The target is UPF0235 protein GL267_00605 from Acidithiobacillus.

Target sequence: MLPPYLRLQGDGLYLRVHVQPGAKADEITGCHGDALKIRLRARAMEGAANTALSAFLCATLHLRNSQITLVQGESARTKVLWIRAASTRTRSQLAEYATPSYPNPVHRKIR

Starting nanobody, numbered sequentially rather than by an antibody scheme: QVQLQESGGGLVQAGGSLRLSCAASGNTSNVLGYGWYRQAPGKEREFVAAIFWNGNTDYADSVKGRFTISRDNAKNTVYLQMNSLKPEDTAVYYCASDMGDYWGQGTQVTVSS

Folding the sequences together gives this model.
Amino acid sequence: MLPPYLRLQGDGLYLRVHVQPGAKADEITGCHGDALKIRLRARAMEGAANTALSAFLCATLHLRNSQITLVQGESARTKVLWIRAASTRTRSQLAEYATPSYPNPVHRKIR
Amino acid sequence: QVQLQESGGGLVQAGGSLRLSCAASGNTSNVLGYGWYRQAPGKEREFVAAIFWNGNTDYADSVKGRFTISRDNAKNTVYLQMNSLKPEDTAVYYCASDMGDYWGQGTQVTVSS
Repeated sequence: MLPPYLRLQGDGLYLRVHVQPGAKADEITGCHGDALKIRLRARAMEGAANTALSAFLCATLHLRNSQITLVQGESARTKVLWIRAASTRTRSQLAEYATPSYPNPVHRKIR
Repeated sequence: QVQLQESGGGLVQAGGSLRLSCAASGNTSNVLGYGWYRQAPGKEREFVAAIFWNGNTDYADSVKGRFTISRDNAKNTVYLQMNSLKPEDTAVYYCASDMGDYWGQGTQVTVSS
């Protein structure tokens, strides 16, 4: 069963995220309800956070900017993104963030 | 449930234009977006264009600059304006809600050389 923040559709997926701006590092920190929690250094301004979110996801998931479209939550912390042509690697990587008790030195919890 | 009905397909010469329509009905208030896909004989169905609830759009590279997706919220209708058509654009065009939750029955577009 897929994590609640992922919905596969055709050759892409919808990704629900919860964004915390103003953090000390850019990182995925696990689940926040039915969303993937993402902390960003960017300021809490809407434009800066959305630009930083896209850049972080592209770097982390090996995506081009043209593959990511914000579809909901432009001015909200909880956002929905469409990711077109998501590779098997991207899908697997996103699913792994929902694995609790995963012994991963780079995995960080939200707290 | 969402019902989708495509229209506007037909036969057109290369370089010509067509406008496809997709009328949506049913429980459309929770739909995040609509898309157009196409399938040519012997090929896999491929993405063409999408328009999302917030108005953002996405296009396949093969149609950028030639095709424009738009939406009329009052009519619950999504349009695909297809310009500078090529024989390679010949396919059945499908409207989809949320990129594949519900599909229309398709409309044939044939571009003759």

All the structures and binding outcomes here come from computation, and none has been measured.

The first step makes the substitution L32I in the binder's CDR1, and the calculation strongly disfavors it. L32 rests against the target's Y14, whereas with isoleucine the model cannot settle on a binding arrangement. The two residues are equally large and hydrophobic, but isoleucine branches right next to the backbone, so shape is the likely problem. The starting design remains the reference, the best so far and the base for the next step.

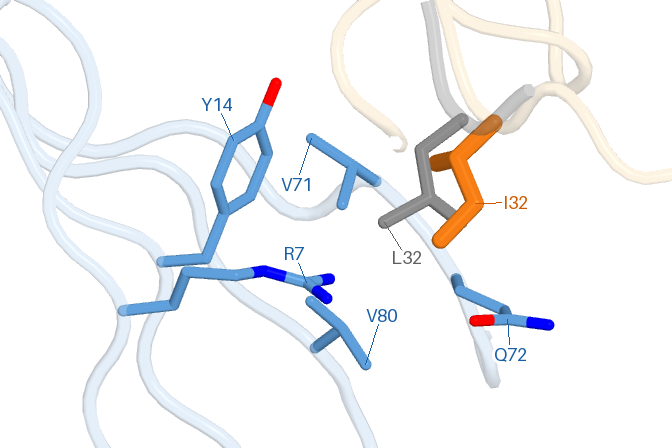
L32I near the target's Y14, V71, Q72 and V80, with the old side chain in gray, the new one in orange and target residues in blue. The close-ups each come from a single predicted structure, whose polar contacts are dashed; some don't hold up in repeat predictions, and the text doesn't count them.

Step 2 tries D101E in CDR3, which leaves the predicted stability essentially unchanged. The aspartate forms a salt bridge with the target's R7 and a hydrogen bond to Q9. Glutamate, one methylene longer, keeps the salt bridge and drops the hydrogen bond, which suggests that this bond contributes little. The reference keeps D101.

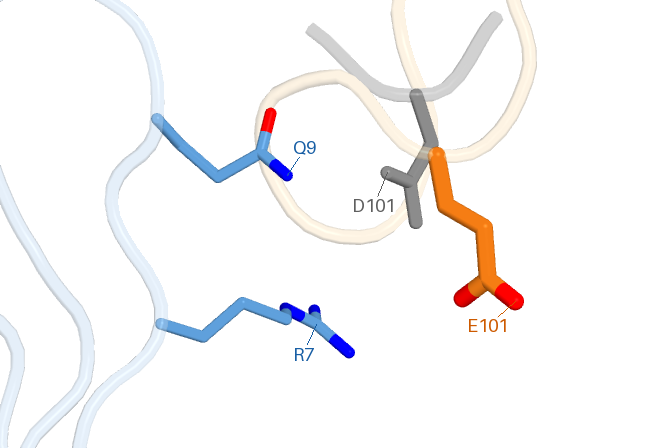
D101E beside the target's R7 and Q9.

Step 3 pairs N30S in CDR1 with W53R in CDR2, and together they are predicted to stabilize the complex. Position 30 has no lasting contact with the target as either residue. W53 lies against the target's Q72, while the arginine only grazes V71 and Q72. The large aromatic ring is apparently dispensable, though the contacts do not explain the gain and neither substitution can claim it alone. Both go into the new reference.

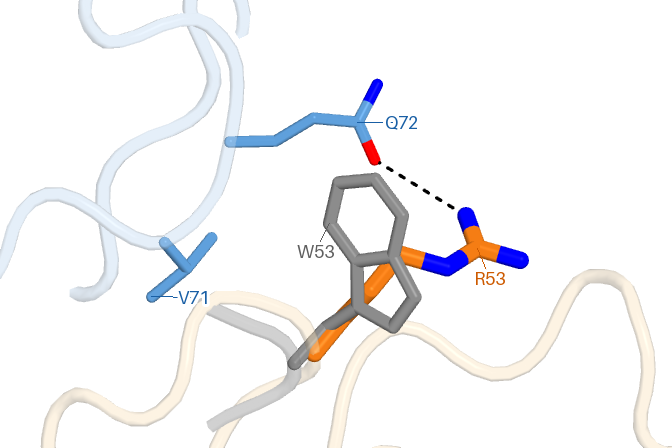
W53R next to the target's V71 and Q72.

Next come G33A in CDR1 and D58E in CDR2, a combination the calculation disfavors by a wide margin. In the reference, G33 just brushes the target's Y14, and D58 lies against R84 and forms a salt bridge with it. The variant has no reliable docked structure. Each substitution adds a single carbon, which could crowd Y14 in one case or misplace the charge in the other, but this step cannot separate them. Neither is kept.

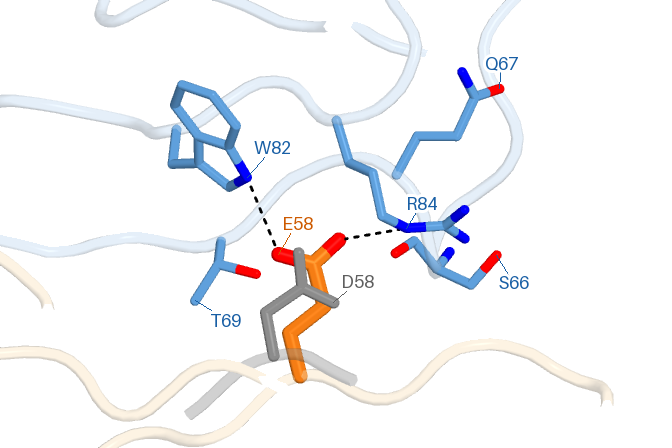
D58E with the target's T69, W82 and R84.

Step 5 combines L32I with G33A and is predicted to destabilize the complex severely. These CDR1 neighbors both face the target's Y14, the leucine closely and the glycine marginally, and with both replaced the binder's position becomes uncertain. L32I had the same effect by itself in the starting design, so the result says little about alanine at 33. The reference stands.

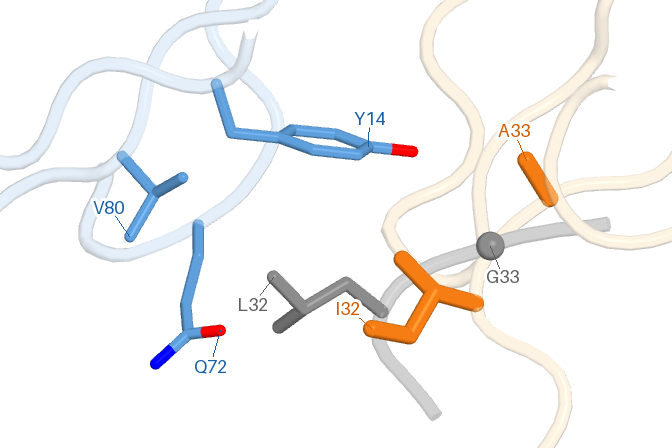
L32I and G33A near the target's Y14, Q72 and V80.

In step 6, CDR2 receives F52K and N54K, which the calculation heavily disfavors. F52 sits on a largely nonpolar patch formed by the target's Y14, T69, V71 and W82. N54 leans on V71 and hydrogen-bonds to the backbone of L70 and V71. With lysines at both positions, no dependable complex emerges. Putting a charge on the patch and removing the amide that pairs with the backbone are both plausible costs, and the pair is discarded.

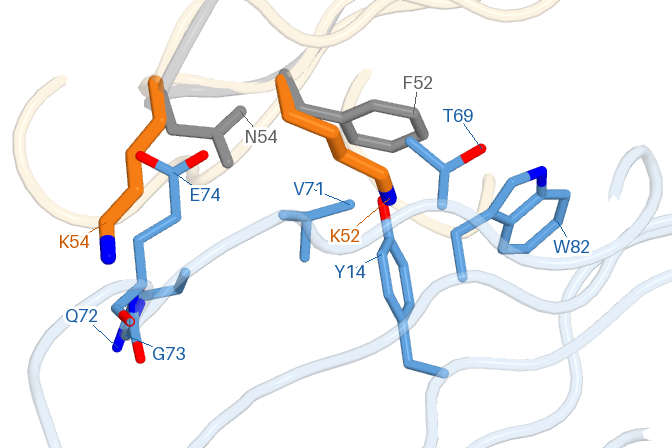
F52K and N54K laid onto the reference pose, with the target's Y14, T69, V71 and W82.

Step 7 puts F52D together with G100A in CDR3, and the predicted destabilization is large. G100 makes only glancing contact with the target's Q9, while F52 covers the patch around V71 and W82. The model cannot place the variant with any assurance. A short, charged aspartate is a poor chemical match for that surface and is the likelier culprit, although the alanine may contribute. Both are dropped.

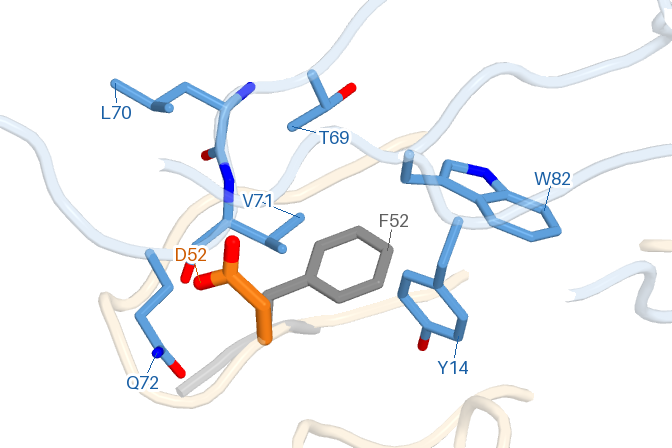
F52D laid onto the reference pose, facing the target's Y14, T69, V71 and W82.

Step 8 makes a single substitution, F52L, and it is strongly disfavored by the calculation. Phenylalanine reaches the target's Y14, T69, V71 and W82 together, but the leucine variant finds no well-defined position. Since leucine is also nonpolar, hydrophobicity alone seems insufficient. The broad, flat ring is probably needed to span a patch that includes aromatic side chains of its own. F52 stays.

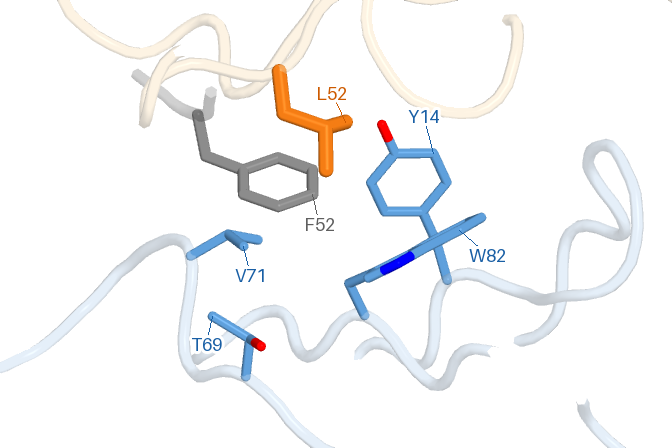
F52L among the target's Y14, T69, V71 and W82.

F52G and T57A follow in step 9, both in CDR2, and are predicted to destabilize the complex greatly. T57 only skims the target's T69, whereas glycine at 52 removes the entire side chain that covers the nonpolar patch and makes the backbone more flexible. No trustworthy binding mode results. Losing the ring could account for this, leaving the effect of T57A unknown, and the reference is unchanged.

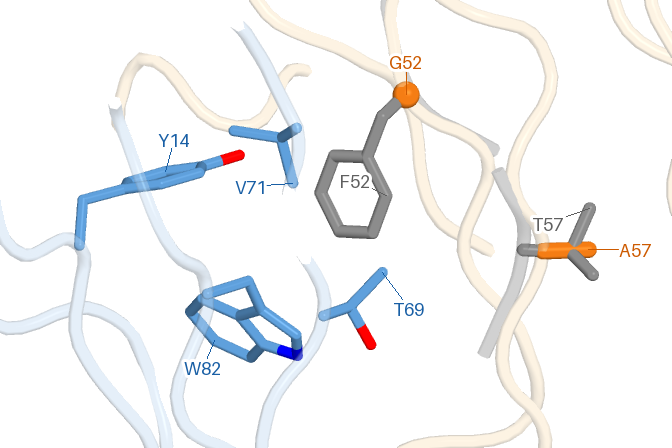
F52G and T57A laid onto the reference pose, with the target's Y14, T69, V71 and W82.

For step 10 the substitutions are G33A and R53Q, and the calculation disfavors them. Alanine at 33 brushes the target's Y14 much as glycine does, so it can be accommodated in a modelled complex. Glutamine at 53 turns the arginine's faint contacts with V71 and Q72 into a hydrogen bond to Q72. The contacts do not account for the decline, and either substitution could be responsible. An added hydrogen bond is no guarantee of a better design, and neither change is retained.

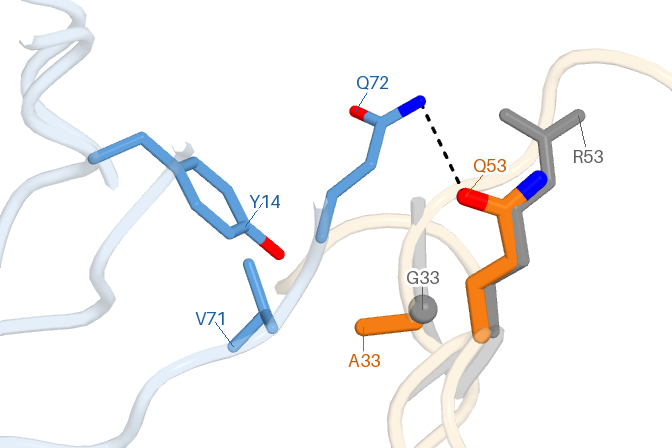
R53Q and G33A beside the target's Y14, V71 and Q72.

Step 11 tests N54L, which is predicted to destabilize the complex sharply. Asparagine both touches the target's V71 and hydrogen-bonds to the strand backbone at L70 and V71. Leucine is similar in size and could in principle lie against a valine, but it has no polar group to offer the backbone. The model no longer finds a convincing fit, which points to those hydrogen bonds as an anchor. N54 remains.

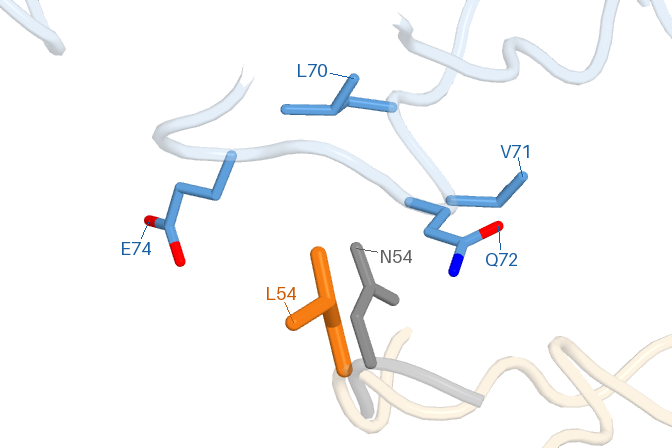
N54L alongside the target's L70, V71 and Q72.

Step 12 takes D58E by itself, and the calculation comes out strongly against it. The aspartate's salt bridge and close contact with the target's R84 give way to an unresolved complex. The charge is the same, so reach and geometry probably matter here, in contrast to position 101, which accepts the same swap. This substitution would also be enough to explain step 4. The reference keeps D58.

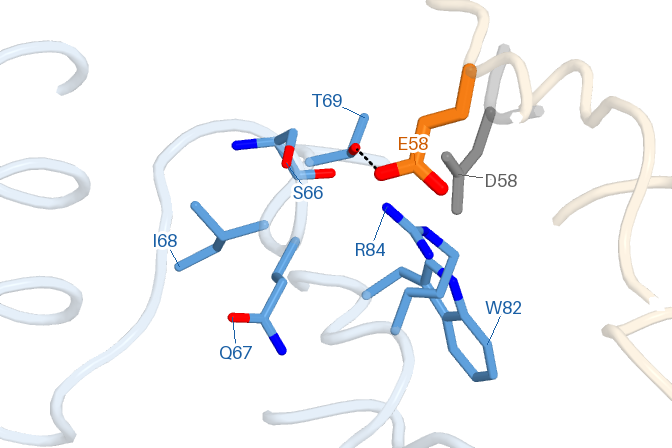
D58E near the target's T69, W82 and R84.

In step 13, R53S is favored by the calculation. Arginine grazes the target's V71 and Q72, and serine grazes only V71, but contacts shift elsewhere. The binder's L32 moves from Y14 to Q72, its M99 moves from W82 to R7, and its framework residue F47 gains contact with W82. The salt bridge between the binder's D98 and the target's R7 is lost. One reading is that a small side chain at 53 lets the nanobody settle a little differently. S53 joins the reference.

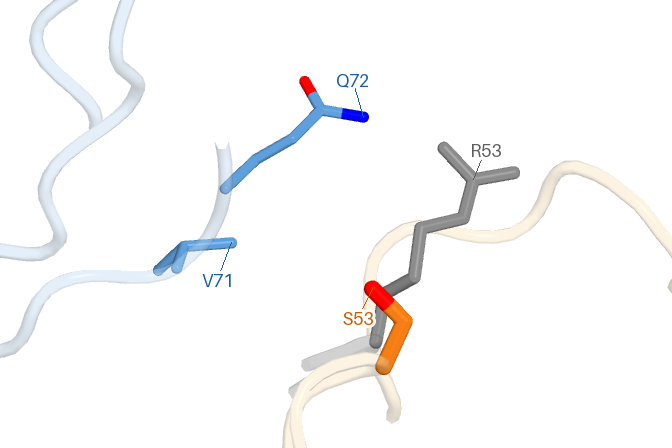
R53S next to the target's V71 and Q72.

Step 14 applies F52L to this updated reference, and a large destabilization is predicted. F52 still spans the target's Y14, T69, V71 and W82, and with leucine the binding arrangement is again undetermined. The rearrangement that comes with S53 does not seem to lessen the need for the ring, so phenylalanine is retained.

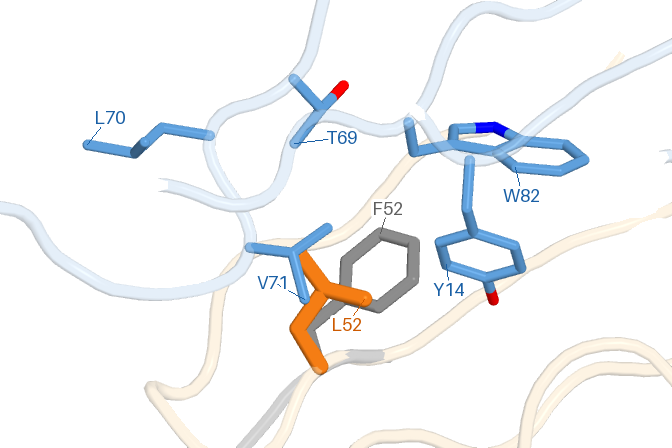
F52L laid onto the reference pose, with the target's Y14, T69, V71 and W82.

Step 15 introduces M99Q in CDR3, and the calculation favors it strongly. Methionine presses against the target's R7 and Y14, while glutamine only lightly touches R7. Next door, the binder's D98 gains a backbone hydrogen bond to R7, although the binder's Y59 loses one to R84. A polar side chain may be more comfortable beside the charged arginine and may let the loop line up with the target's strand, but the contacts only partly explain so large a gain. This design becomes the reference.

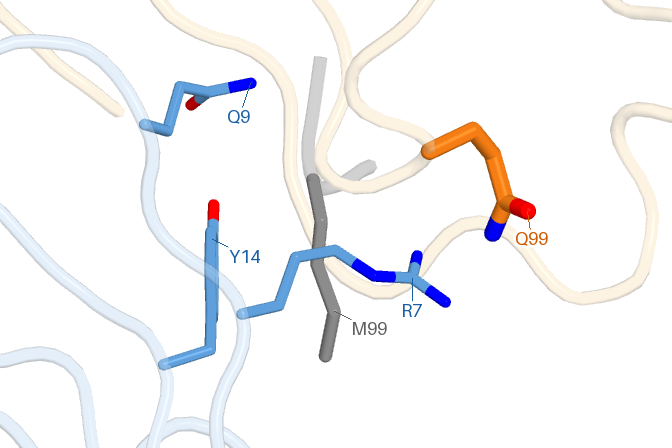
M99Q with the target's R7, Q9 and Y14.

Step 16 combines F52L and S53R, which are predicted to destabilize the complex by a large amount. This time there is a structure to read. Leucine keeps contact with the target's T69 and V71 but loses Y14 and W82, the aromatic members of the patch. Arginine at 53 forms a hydrogen bond to Q72, where serine has only a faint contact.

Elsewhere, the binder's L32 regains Y14, its D98 makes a backbone hydrogen bond to Q9 and its W103 meets G10, while its Y37 loses a hydrogen bond to Q9. The new contacts evidently fail to compensate. Earlier steps prefer both F52 and S53 individually, so both substitutions may share the blame, and neither is carried forward.

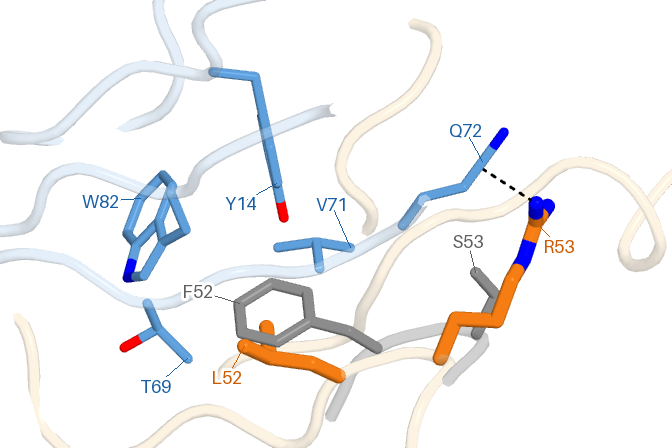
F52L and S53R among the target's Y14, T69, V71, Q72 and W82.

With N54R, step 17 is heavily disfavored by the calculation. The asparagine's hydrogen bonds to the target's L70 and V71 backbone are replaced by no clear binding mode at all. Arginine can donate hydrogen bonds, but it is charged and much longer. Taken with the leucine and lysine variants, this suggests that the site needs a compact polar group at just the right distance. N54 stays in the reference.

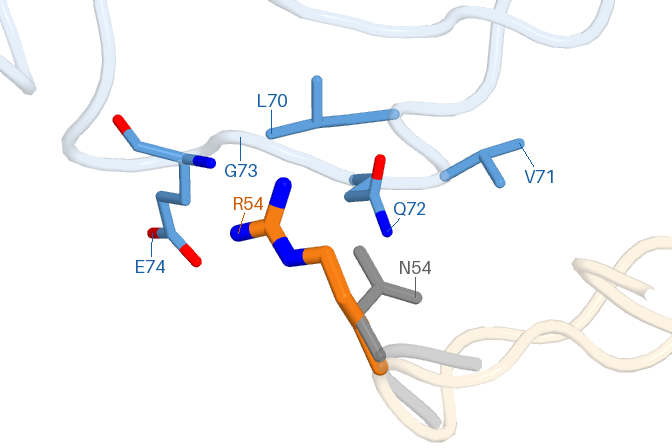
N54R laid onto the reference pose, beside the target's L70, V71 and Q72.

Step 18 makes Q99G, which is predicted to destabilize the complex. Glutamine lightly touches the target's R7, and glycine comes marginally close to R7, L8, Q9 and Y14. The binder's L32 regains contact with Y14, but its D98 loses the backbone hydrogen bond to R7. That bond is absent with both methionine and glycine at 99, so glutamine may help by holding CDR3 in a suitable shape. Q99 is kept.

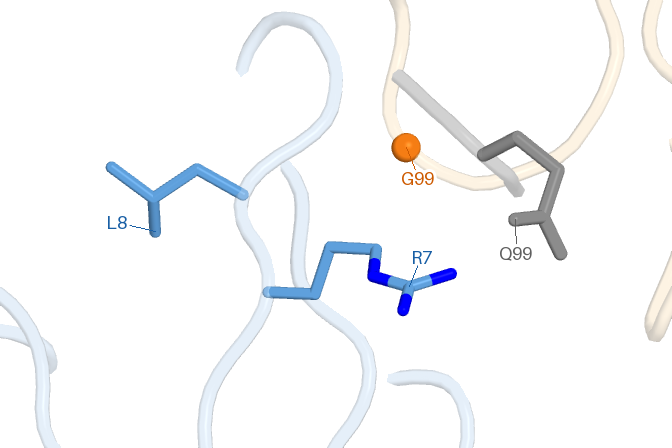
Q99G near the target's R7 and L8.

The best design overall is the one from step 15, which differs from the start by N30S, W53S and M99Q. The calculation favors it strongly over the starting nanobody and models its interface with confidence.

Final sequence: QVQLQESGGGLVQAGGSLRLSCAASGNTSSVLGYGWYRQAPGKEREFVAAIFSNGNTDYADSVKGRFTISRDNAKNTVYLQMNSLKPEDTAVYYCASDQGDYWGQGTQVTVSS

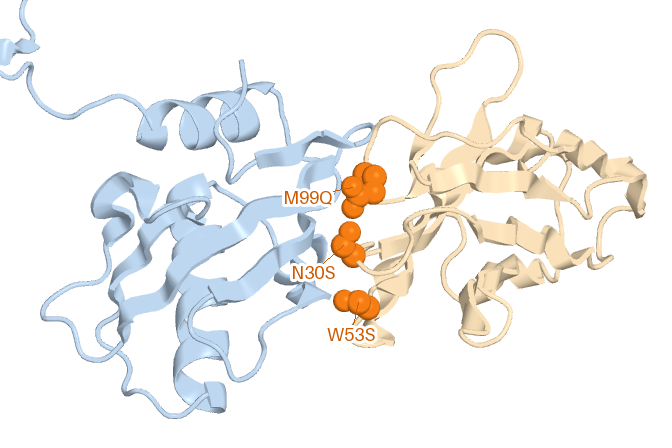
The final complex, with the target in pale blue, the binder in pale orange and the side chains that differ from the start as orange spheres.

Against this target, the predictions favor a binder anchored through CDR2. Position 52 wants an aromatic ring, here phenylalanine, across the target's Y14, T69, V71 and W82. Position 54 wants asparagine, whose short amide reaches the backbone of L70 and V71, with the binder's N56 also bonding to L70. Position 58 wants aspartate, which in the final model forms a salt bridge with R84 and a hydrogen bond to W82, beside the binder's F47.

Along the target's R7 and Q9, the preferred contacts are polar. The binder's D98 pairs with R7 through both charge and backbone, and its Y37 and S97 hydrogen-bond to Q9. Glutamine at 99 is favored over methionine or glycine, and either acidic residue serves at 101 in the starting design. Position 32 does better with leucine, which ends up against the target's V80, and position 53 does best with a small serine, although it hardly makes contact.

The calculations argue against a smaller or charged residue at 52, a nonpolar or long basic one at 54, and even the conservative-looking L32I and D58E. The predicted gains come from leaving those positions intact and replacing bulky hydrophobic side chains nearby with polar ones.